# Side-chain substitutions in a nanobody against a Shinella DUF982 protein

The chosen site on this DUF982 domain-containing protein from Shinella poses a mixed chemical problem. Its largely helical surface interleaves nonpolar side chains with acids and amides, so a binder must cover hydrophobic patches while accommodating their polar neighbors. All structures and binding outcomes here come from computation, and none has been measured.

Target sequence: MPTTHWNRKLGILLPGALRPRFIEDIGNAMYVLAELWPVTYGKAYQRALAFCARALEGRGSAVRARLAFIAAAREARVQIVS

Starting nanobody (VHH): QVQLQESGGGLVQAGGSLRLSCAAAGRTDSIDIMGWFRQAPGKEREFVGTMSWGGGRTYYADSVKGRFIISRDNAKNTVYLQMNSLKPEDTAVYYCAAFVLDEERERFYLYWGQGTQVTVSS

In silico complex, binder last:
Amino acid sequence: MPTTHWNRKLGILLPGALRPRFIEDIGNAMYVLAELWPVTYGKAYQRALAFCARALEGRGSAVRARLAFIAAAREARVQIVS
Amino acid sequence: QVQLQESGGGLVQAGGSLRLSCAAAGRTDSIDIMGWFRQAPGKEREFVGTMSWGGGRTYYADSVKGRFIISRDNAKNTVYLQMNSLKPEDTAVYYCAAFVLDEERERFYLYWGQGTQVTVSS
């Protein structure tokens, strides 16, 4: 099966949120980046969008998209939890 | 700019089927991915599935995989969500989304429809 699913869910704590949001598919990752992210700029942010889009287009990997998402979280100072 | 209009929602008994439509208008040639999302009352909007515009490749959330099918009309800028074996937990407002990645401008555009209500009774 082509995979847009992450084997381990990724928890993030968005600014102002009281509870973590857990993400295990790339569609939700793109929604979070597009609608809930604290910034709309940054090299890692743009890579995360591109890698997520490529994975959904069948031209990338879920692993690379997950790593790019993590880099975007570090760039934006969005806390990663487990 | 992209405009999206969903239709086809309604009330259906558990086990039943519905087909949602999403008509895209405007700069539809710029769309990279079409998606379906849903939001139940008091809950966060969640991913349902996507279709890549160029290759027609589809991906689904685990909760709907095997039950929902995304398709499109080759002659129209319309994408469909065929929902089979519906369950009460599928009750939500369903939103169509268009993802446009403009790498040259370093911008990502996400356009939403207005939503269509799907209610699944037990």

Residues are numbered sequentially along each chain, without an antibody numbering scheme. Every substitution is made in the binder and compared with the parent, the best design up to that point.

## 1. Y59H in CDR2

Incorporating Y59H is predicted to reduce affinity. The parent's Tyr59 rests against target Thr4 and Leu56, whereas the histidine variant has no reliably modelled pose. A smaller, more polar ring may cover that surface poorly. Tyr59 stays.

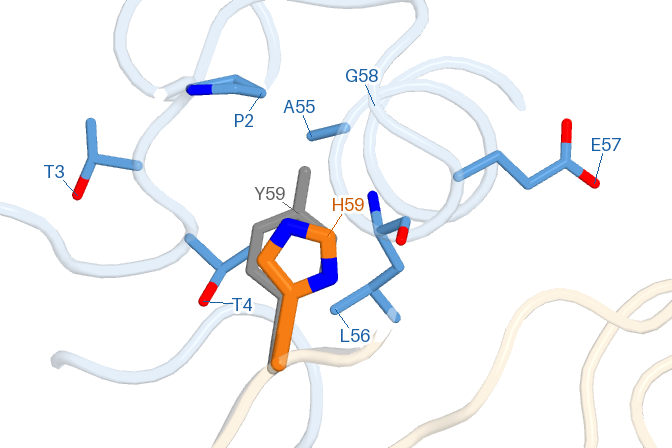
Y59H near target Thr4 and Leu56, with the old side chain gray, the new one orange and target residues blue. In every panel, a dashed line is a polar contact in that particular model; the description keeps to bonds found in a majority of the models.

## 2. R57Y in CDR2

With R57Y in place, predicted binding rises. Binder Arg57 only grazes target Glu57 and Gly58, while tyrosine packs against both. A flat ring probably suits the exposed backbone around the glycine better than a flexible, charged chain does. This variant becomes the parent.

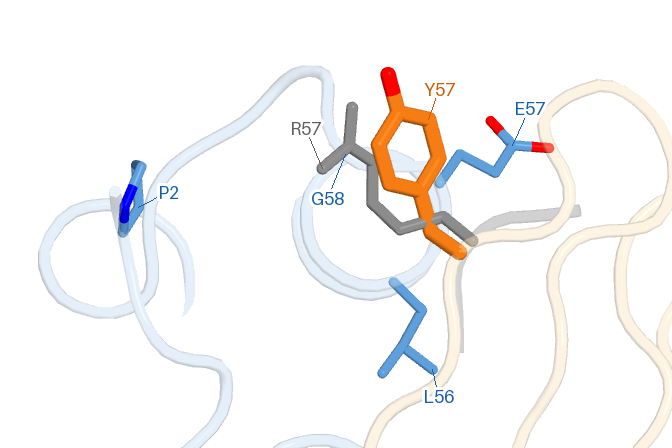
R57Y beside target Glu57 and Gly58.

## 3. D32S in CDR1

Grafting D32S onto the parent leaves its modelled grip about the same. Serine replaces a like-charge encounter with target Glu57 by a hydrogen bond, but binder Glu106 loses its backbone hydrogen bond to target Gln46. The gain and loss may cancel, and Asp32 is retained.

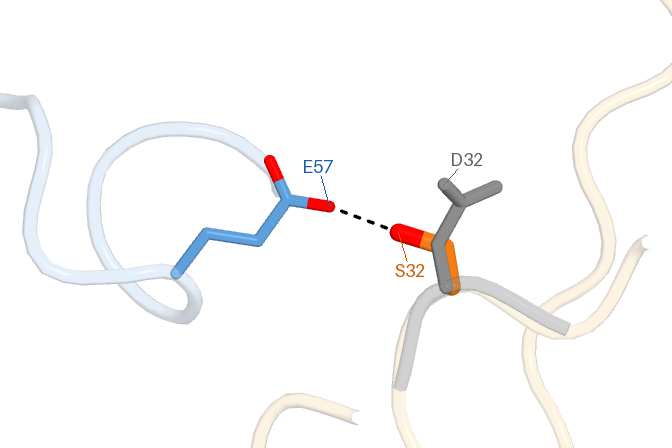
D32S beside target Glu57.

## 4. Y57H in CDR2

The next substitution, Y57H, makes little difference to predicted binding. Histidine packs against target Glu57 and Gly58 just as tyrosine does, suggesting that a flat ring matters more here than the phenolic hydroxyl. The parent keeps Tyr57.

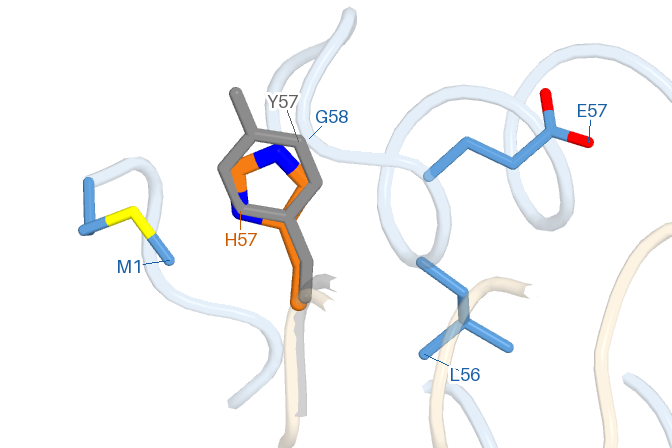
Y57H near target Leu56, Glu57 and Gly58.

## 5. S52T in CDR2

The S52T variant looks like a far worse binder than the parent in the prediction. Binder Ser52 lies against target Glu57, and with threonine no dependable pose emerges. The added methyl group may crowd a close fit or distort the loop. Ser52 stays.

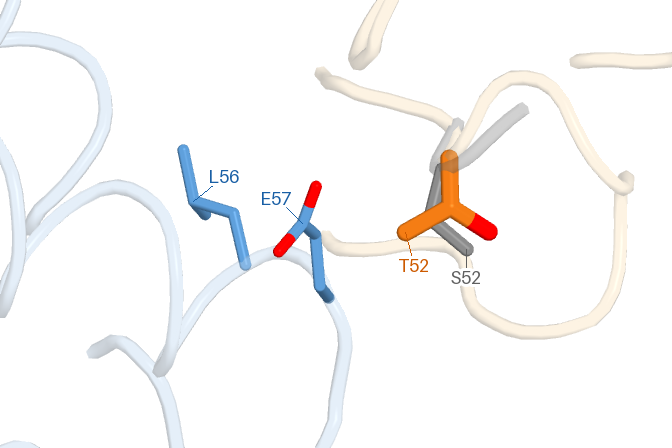
S52T laid onto the parent's pose, near target Leu56 and Glu57.

## 6. I33N in CDR1

Introducing I33N lowers the computed affinity. Isoleucine spans target Ala53, Leu56 and Glu57, but asparagine reaches only Leu56. Binder Tyr57 also loses contact with target Glu57, and binder Glu106 its hydrogen bond to target Gln46. A polar amide seems a poor match for this largely nonpolar patch, and the parent stands.

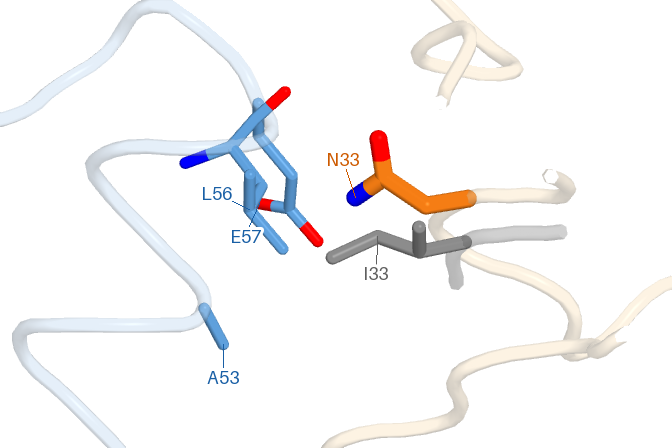
I33N facing target Ala53, Leu56 and Glu57.

## 7. L110A in CDR3

With L110A, modelled binding falls. Leucine packs against target Ala34 and Glu35, whereas the alanine variant adopts a different pose in which this residue merely brushes target Gln46. Leucine's nonpolar bulk probably helps to seat the nanobody, and it is retained.

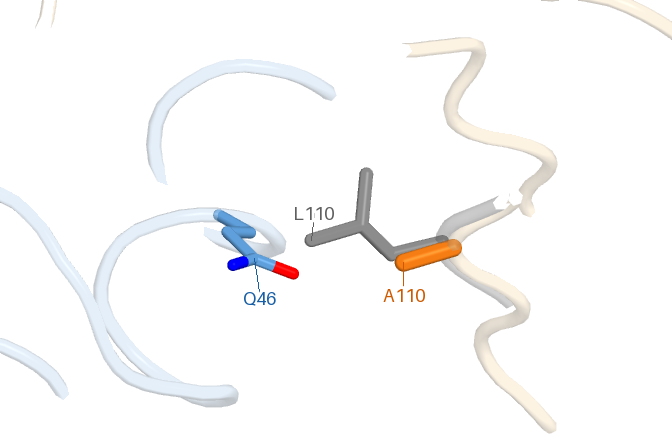
L110A near target Gln46, with the parent laid onto the new pose.

## 8. E103D in CDR3

Adding E103D to the parent greatly loosens its predicted grip. Binder Glu103 has no persistent contact with the target, yet shortening it leaves the pose unresolved. The contacts do not explain this result, although an effect on loop shape is possible. Glu103 stays.

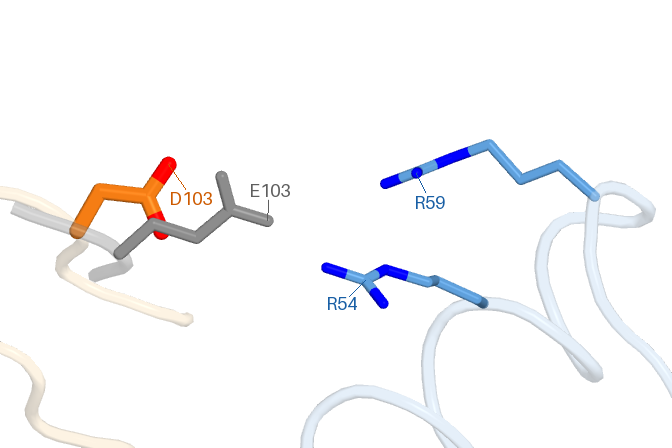
E103D laid onto the parent's pose, with target Arg54 and Arg59.

## 9. T50K in CDR2

T50K severely hurts computed binding. Binder Thr50 sits at the very edge of contact with target Leu56, and the lysine variant finds no convincing pose. There may be too little room or water here for a long, charged side chain. The substitution is dropped.

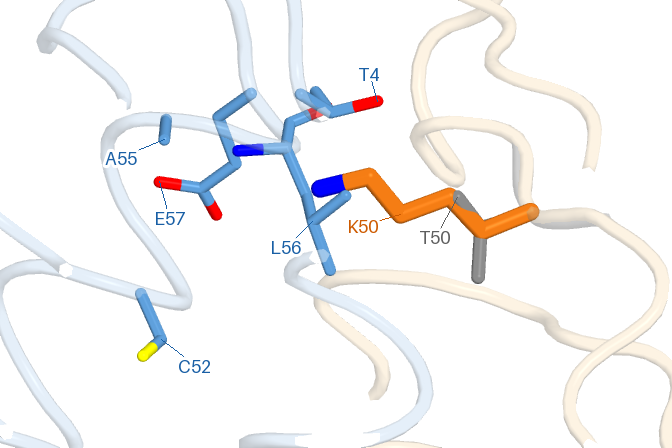
T50K laid onto the parent's pose, near target Ala55, Leu56 and Glu57.

## 10. F108Y in CDR3

The F108Y variant is modelled as neither a better nor a worse binder than the parent. Tyrosine preserves phenylalanine's packing against target Met30 and Leu49 and also reaches Ala53. The hydroxyl appears to be tolerated without clear benefit in this background, so the parent is unchanged.

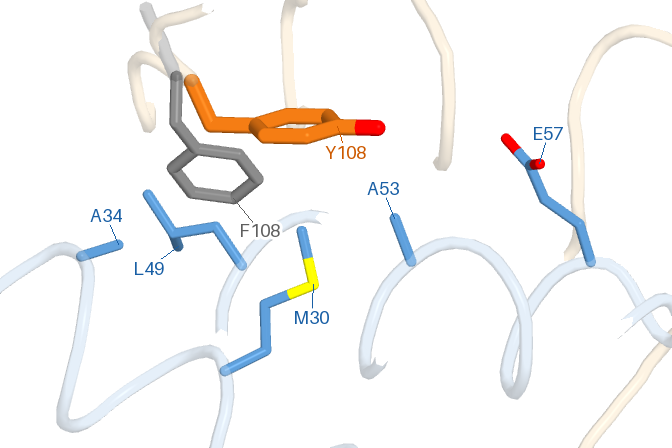
F108Y among target Met30, Leu49 and Ala53.

## 11. E106R in CDR3

Incorporating E106R is expected to boost affinity. Arginine packs against target Gln46, where glutamate made a backbone hydrogen bond. Elsewhere, binder Tyr57 gains target Leu56, and binder Tyr59 packs against target Ile26 and hydrogen-bonds to its backbone, while binder Phe37 leaves target Gly27.

Arg106 forms no salt bridge, so the benefit may come from better seating of CDR2 or a more favorable overall charge. The new parent carries R57Y and E106R.

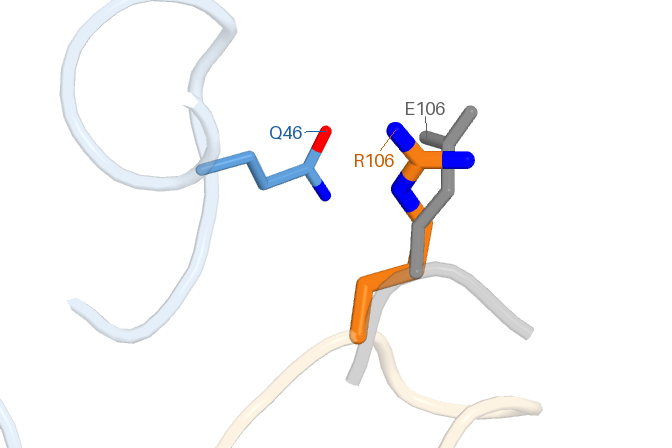
E106R beside target Gln46.

## 12. I33W in CDR1

With I33W in place, predicted binding falls sharply. Tryptophan keeps isoleucine's contacts with target Leu56 and Glu57 and adds Met30, but the pose shifts. Binder Phe37, Tyr59 and Phe99 gain contacts, while Tyr57 loses target Leu56 and Tyr59 loses both its packing and its hydrogen bond at target Ile26.

The large indole probably pushes CDR2 out of position. Together with I33N, this suggests a need for a medium-sized hydrophobic residue, and Ile33 stays.

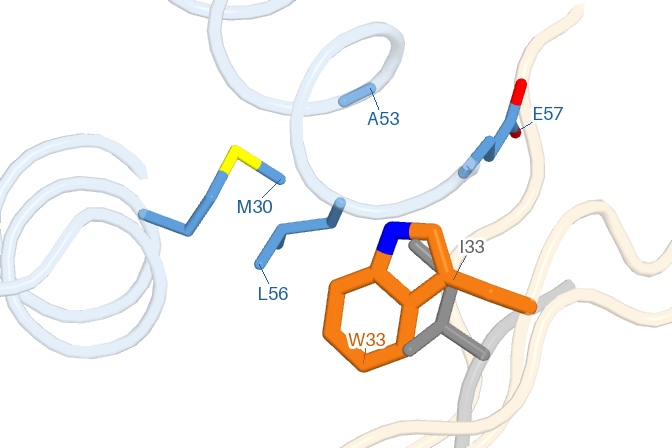
I33W facing target Met30, Leu56 and Glu57.

## 13. L110N in CDR3

Grafting L110N onto the parent markedly weakens its modelled hold. Leucine in this parent lies against target Tyr31 and Glu35. Asparagine instead hydrogen-bonds to target Gln46 in a different pose, which apparently cannot make up for the lost nonpolar packing. Leu110 is kept.

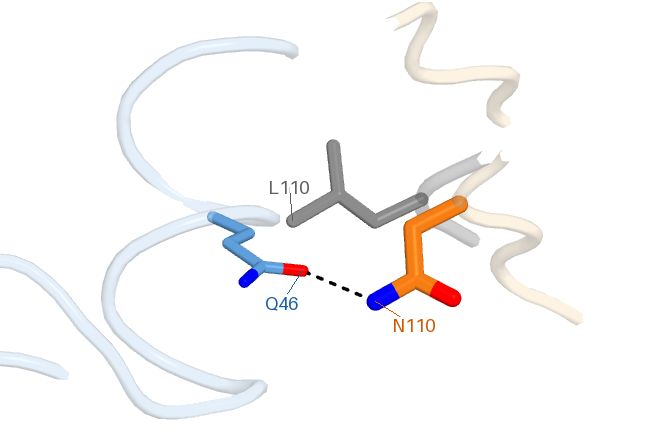
L110N near target Gln46, with the parent laid onto the new pose.

## 14. Y59F in CDR2

Y59F hurts predicted binding. Tyrosine packs against target Asp25, Ile26 and Leu56 and hydrogen-bonds to the Ile26 backbone. Phenylalanine lacks the hydroxyl for that bond and contacts target Thr4 and Leu56 instead. Since histidine also fared worse, the position seems to need both tyrosine's reach and its polar tip. Tyr59 remains.

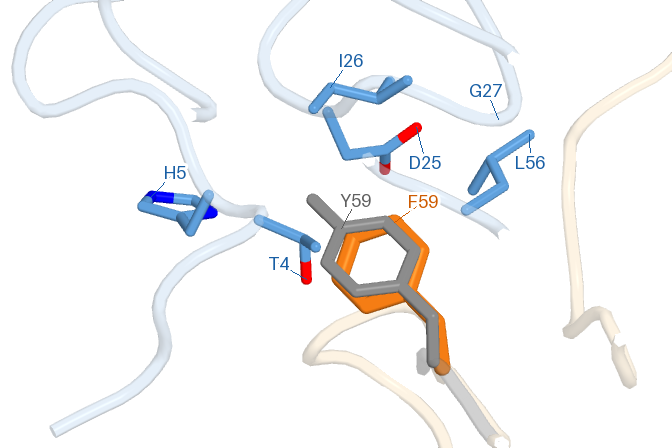
Y59F near target Thr4, Asp25, Ile26 and Leu56.

## 15. L110E in CDR3

The L110E variant looks, by computation, like a much poorer binder than the parent. Leucine's packing against target Tyr31 and Glu35 gives way to an uncertain pose. Repulsion from Glu35 may contribute, but the alanine and asparagine results point to lost hydrophobic bulk as the shared cause. The parent stands.

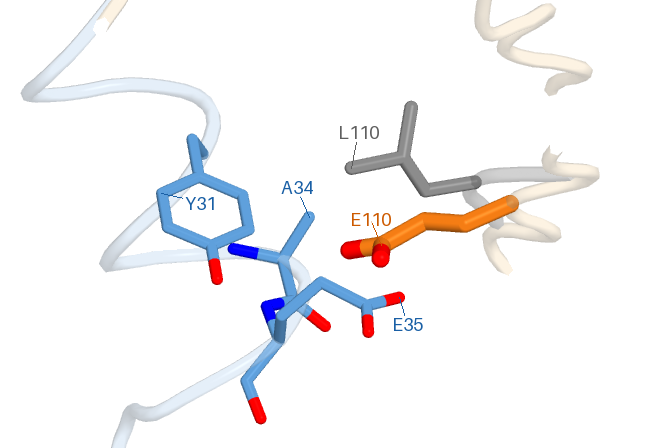
L110E laid onto the parent's pose, near target Tyr31, Ala34 and Glu35.

## 16. F99A in CDR3

Introducing F99A reduces the expected affinity. Phenylalanine packs against target Met30, while alanine makes no lasting contact. Binder Phe37 and Tyr59 pick up other neighbors, but Tyr57 loses target Leu56 and Tyr59 lets go of target Ile26. The ring likely both covers the methionine and steadies the pose, so Phe99 stays.

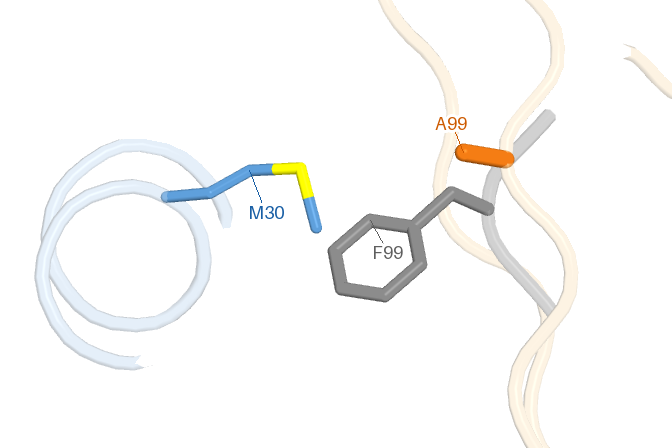
F99A beside target Met30.

## 17. F108Y in CDR3

With F108Y placed in the Arg106 parent, predicted binding rises. Phenylalanine here contacts target Met30 and Ala53, and tyrosine adds Leu49. The same substitution was neutral alongside Glu106, with the same tyrosine contacts, so its value appears to depend on the background, for reasons the contacts leave unclear. It is carried forward.

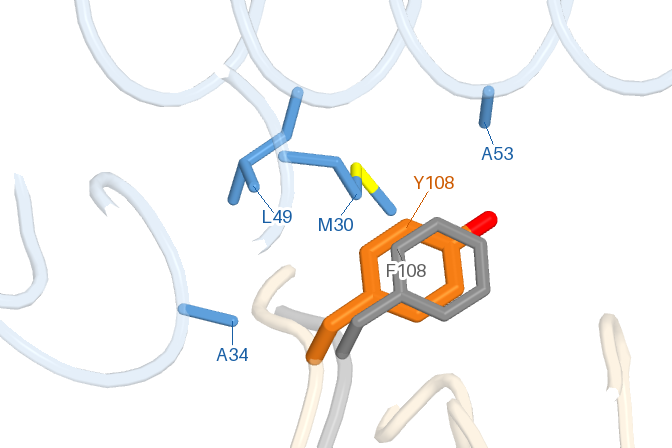
F108Y among target Met30, Ala34, Leu49 and Ala53.

## The resulting design

The best design combines R57Y, E106R and F108Y. It is predicted to bind far better than the starting nanobody, although confidence in the modelled interface is only moderate.

Final sequence: QVQLQESGGGLVQAGGSLRLSCAAAGRTDSIDIMGWFRQAPGKEREFVGTMSWGGGYTYYADSVKGRFIISRDNAKNTVYLQMNSLKPEDTAVYYCAAFVLDEERRRYYLYWGQGTQVTVSS

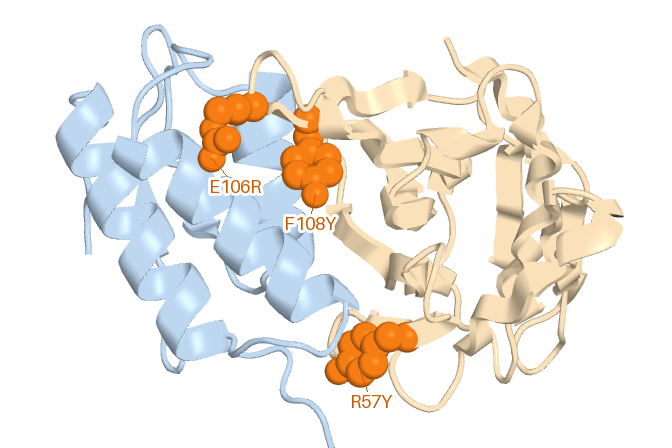
The final complex, with the target pale blue, the binder pale orange and the side chains that differ from the start shown as orange spheres.

## What the target asks of a binder

The predictions favor well-fitted nonpolar side chains across the target's helices. Binder position 33 prefers isoleucine against target Ala53, Leu56 and Glu57, and position 110 prefers leucine against Tyr31 and Glu35. Aromatic rings at binder positions 99 and 108 cover target Met30, with Tyr108 extending over Leu49 and Ala53. Arginine is favored over glutamate at position 106, beside target Gln46.

In CDR2, the models favor a flat ring at position 57 over target Glu57 and Gly58, and short side chains at 50 and 52. Position 59 prefers tyrosine, which in the final model hydrogen-bonds to the backbone of target Thr4 and Ile26.

The binder's framework also contributes, though it is not varied here. Its Phe37, Arg45 and Trp112 lie against target Tyr31, its Phe47 covers target Asp25, Gly27 and Asn28, and its Glu44 forms a salt bridge with target Arg21.

The predictions argue against small or polar residues at 110, a polar or oversized one at 33, and added bulk at 50 or 52. They also disfavor removing the ring at 99, replacing Tyr59, or shortening Glu103, despite its lack of steady contact. A new hydrogen bond or extra contact appears to be worth little if it displaces the packing that holds the pose.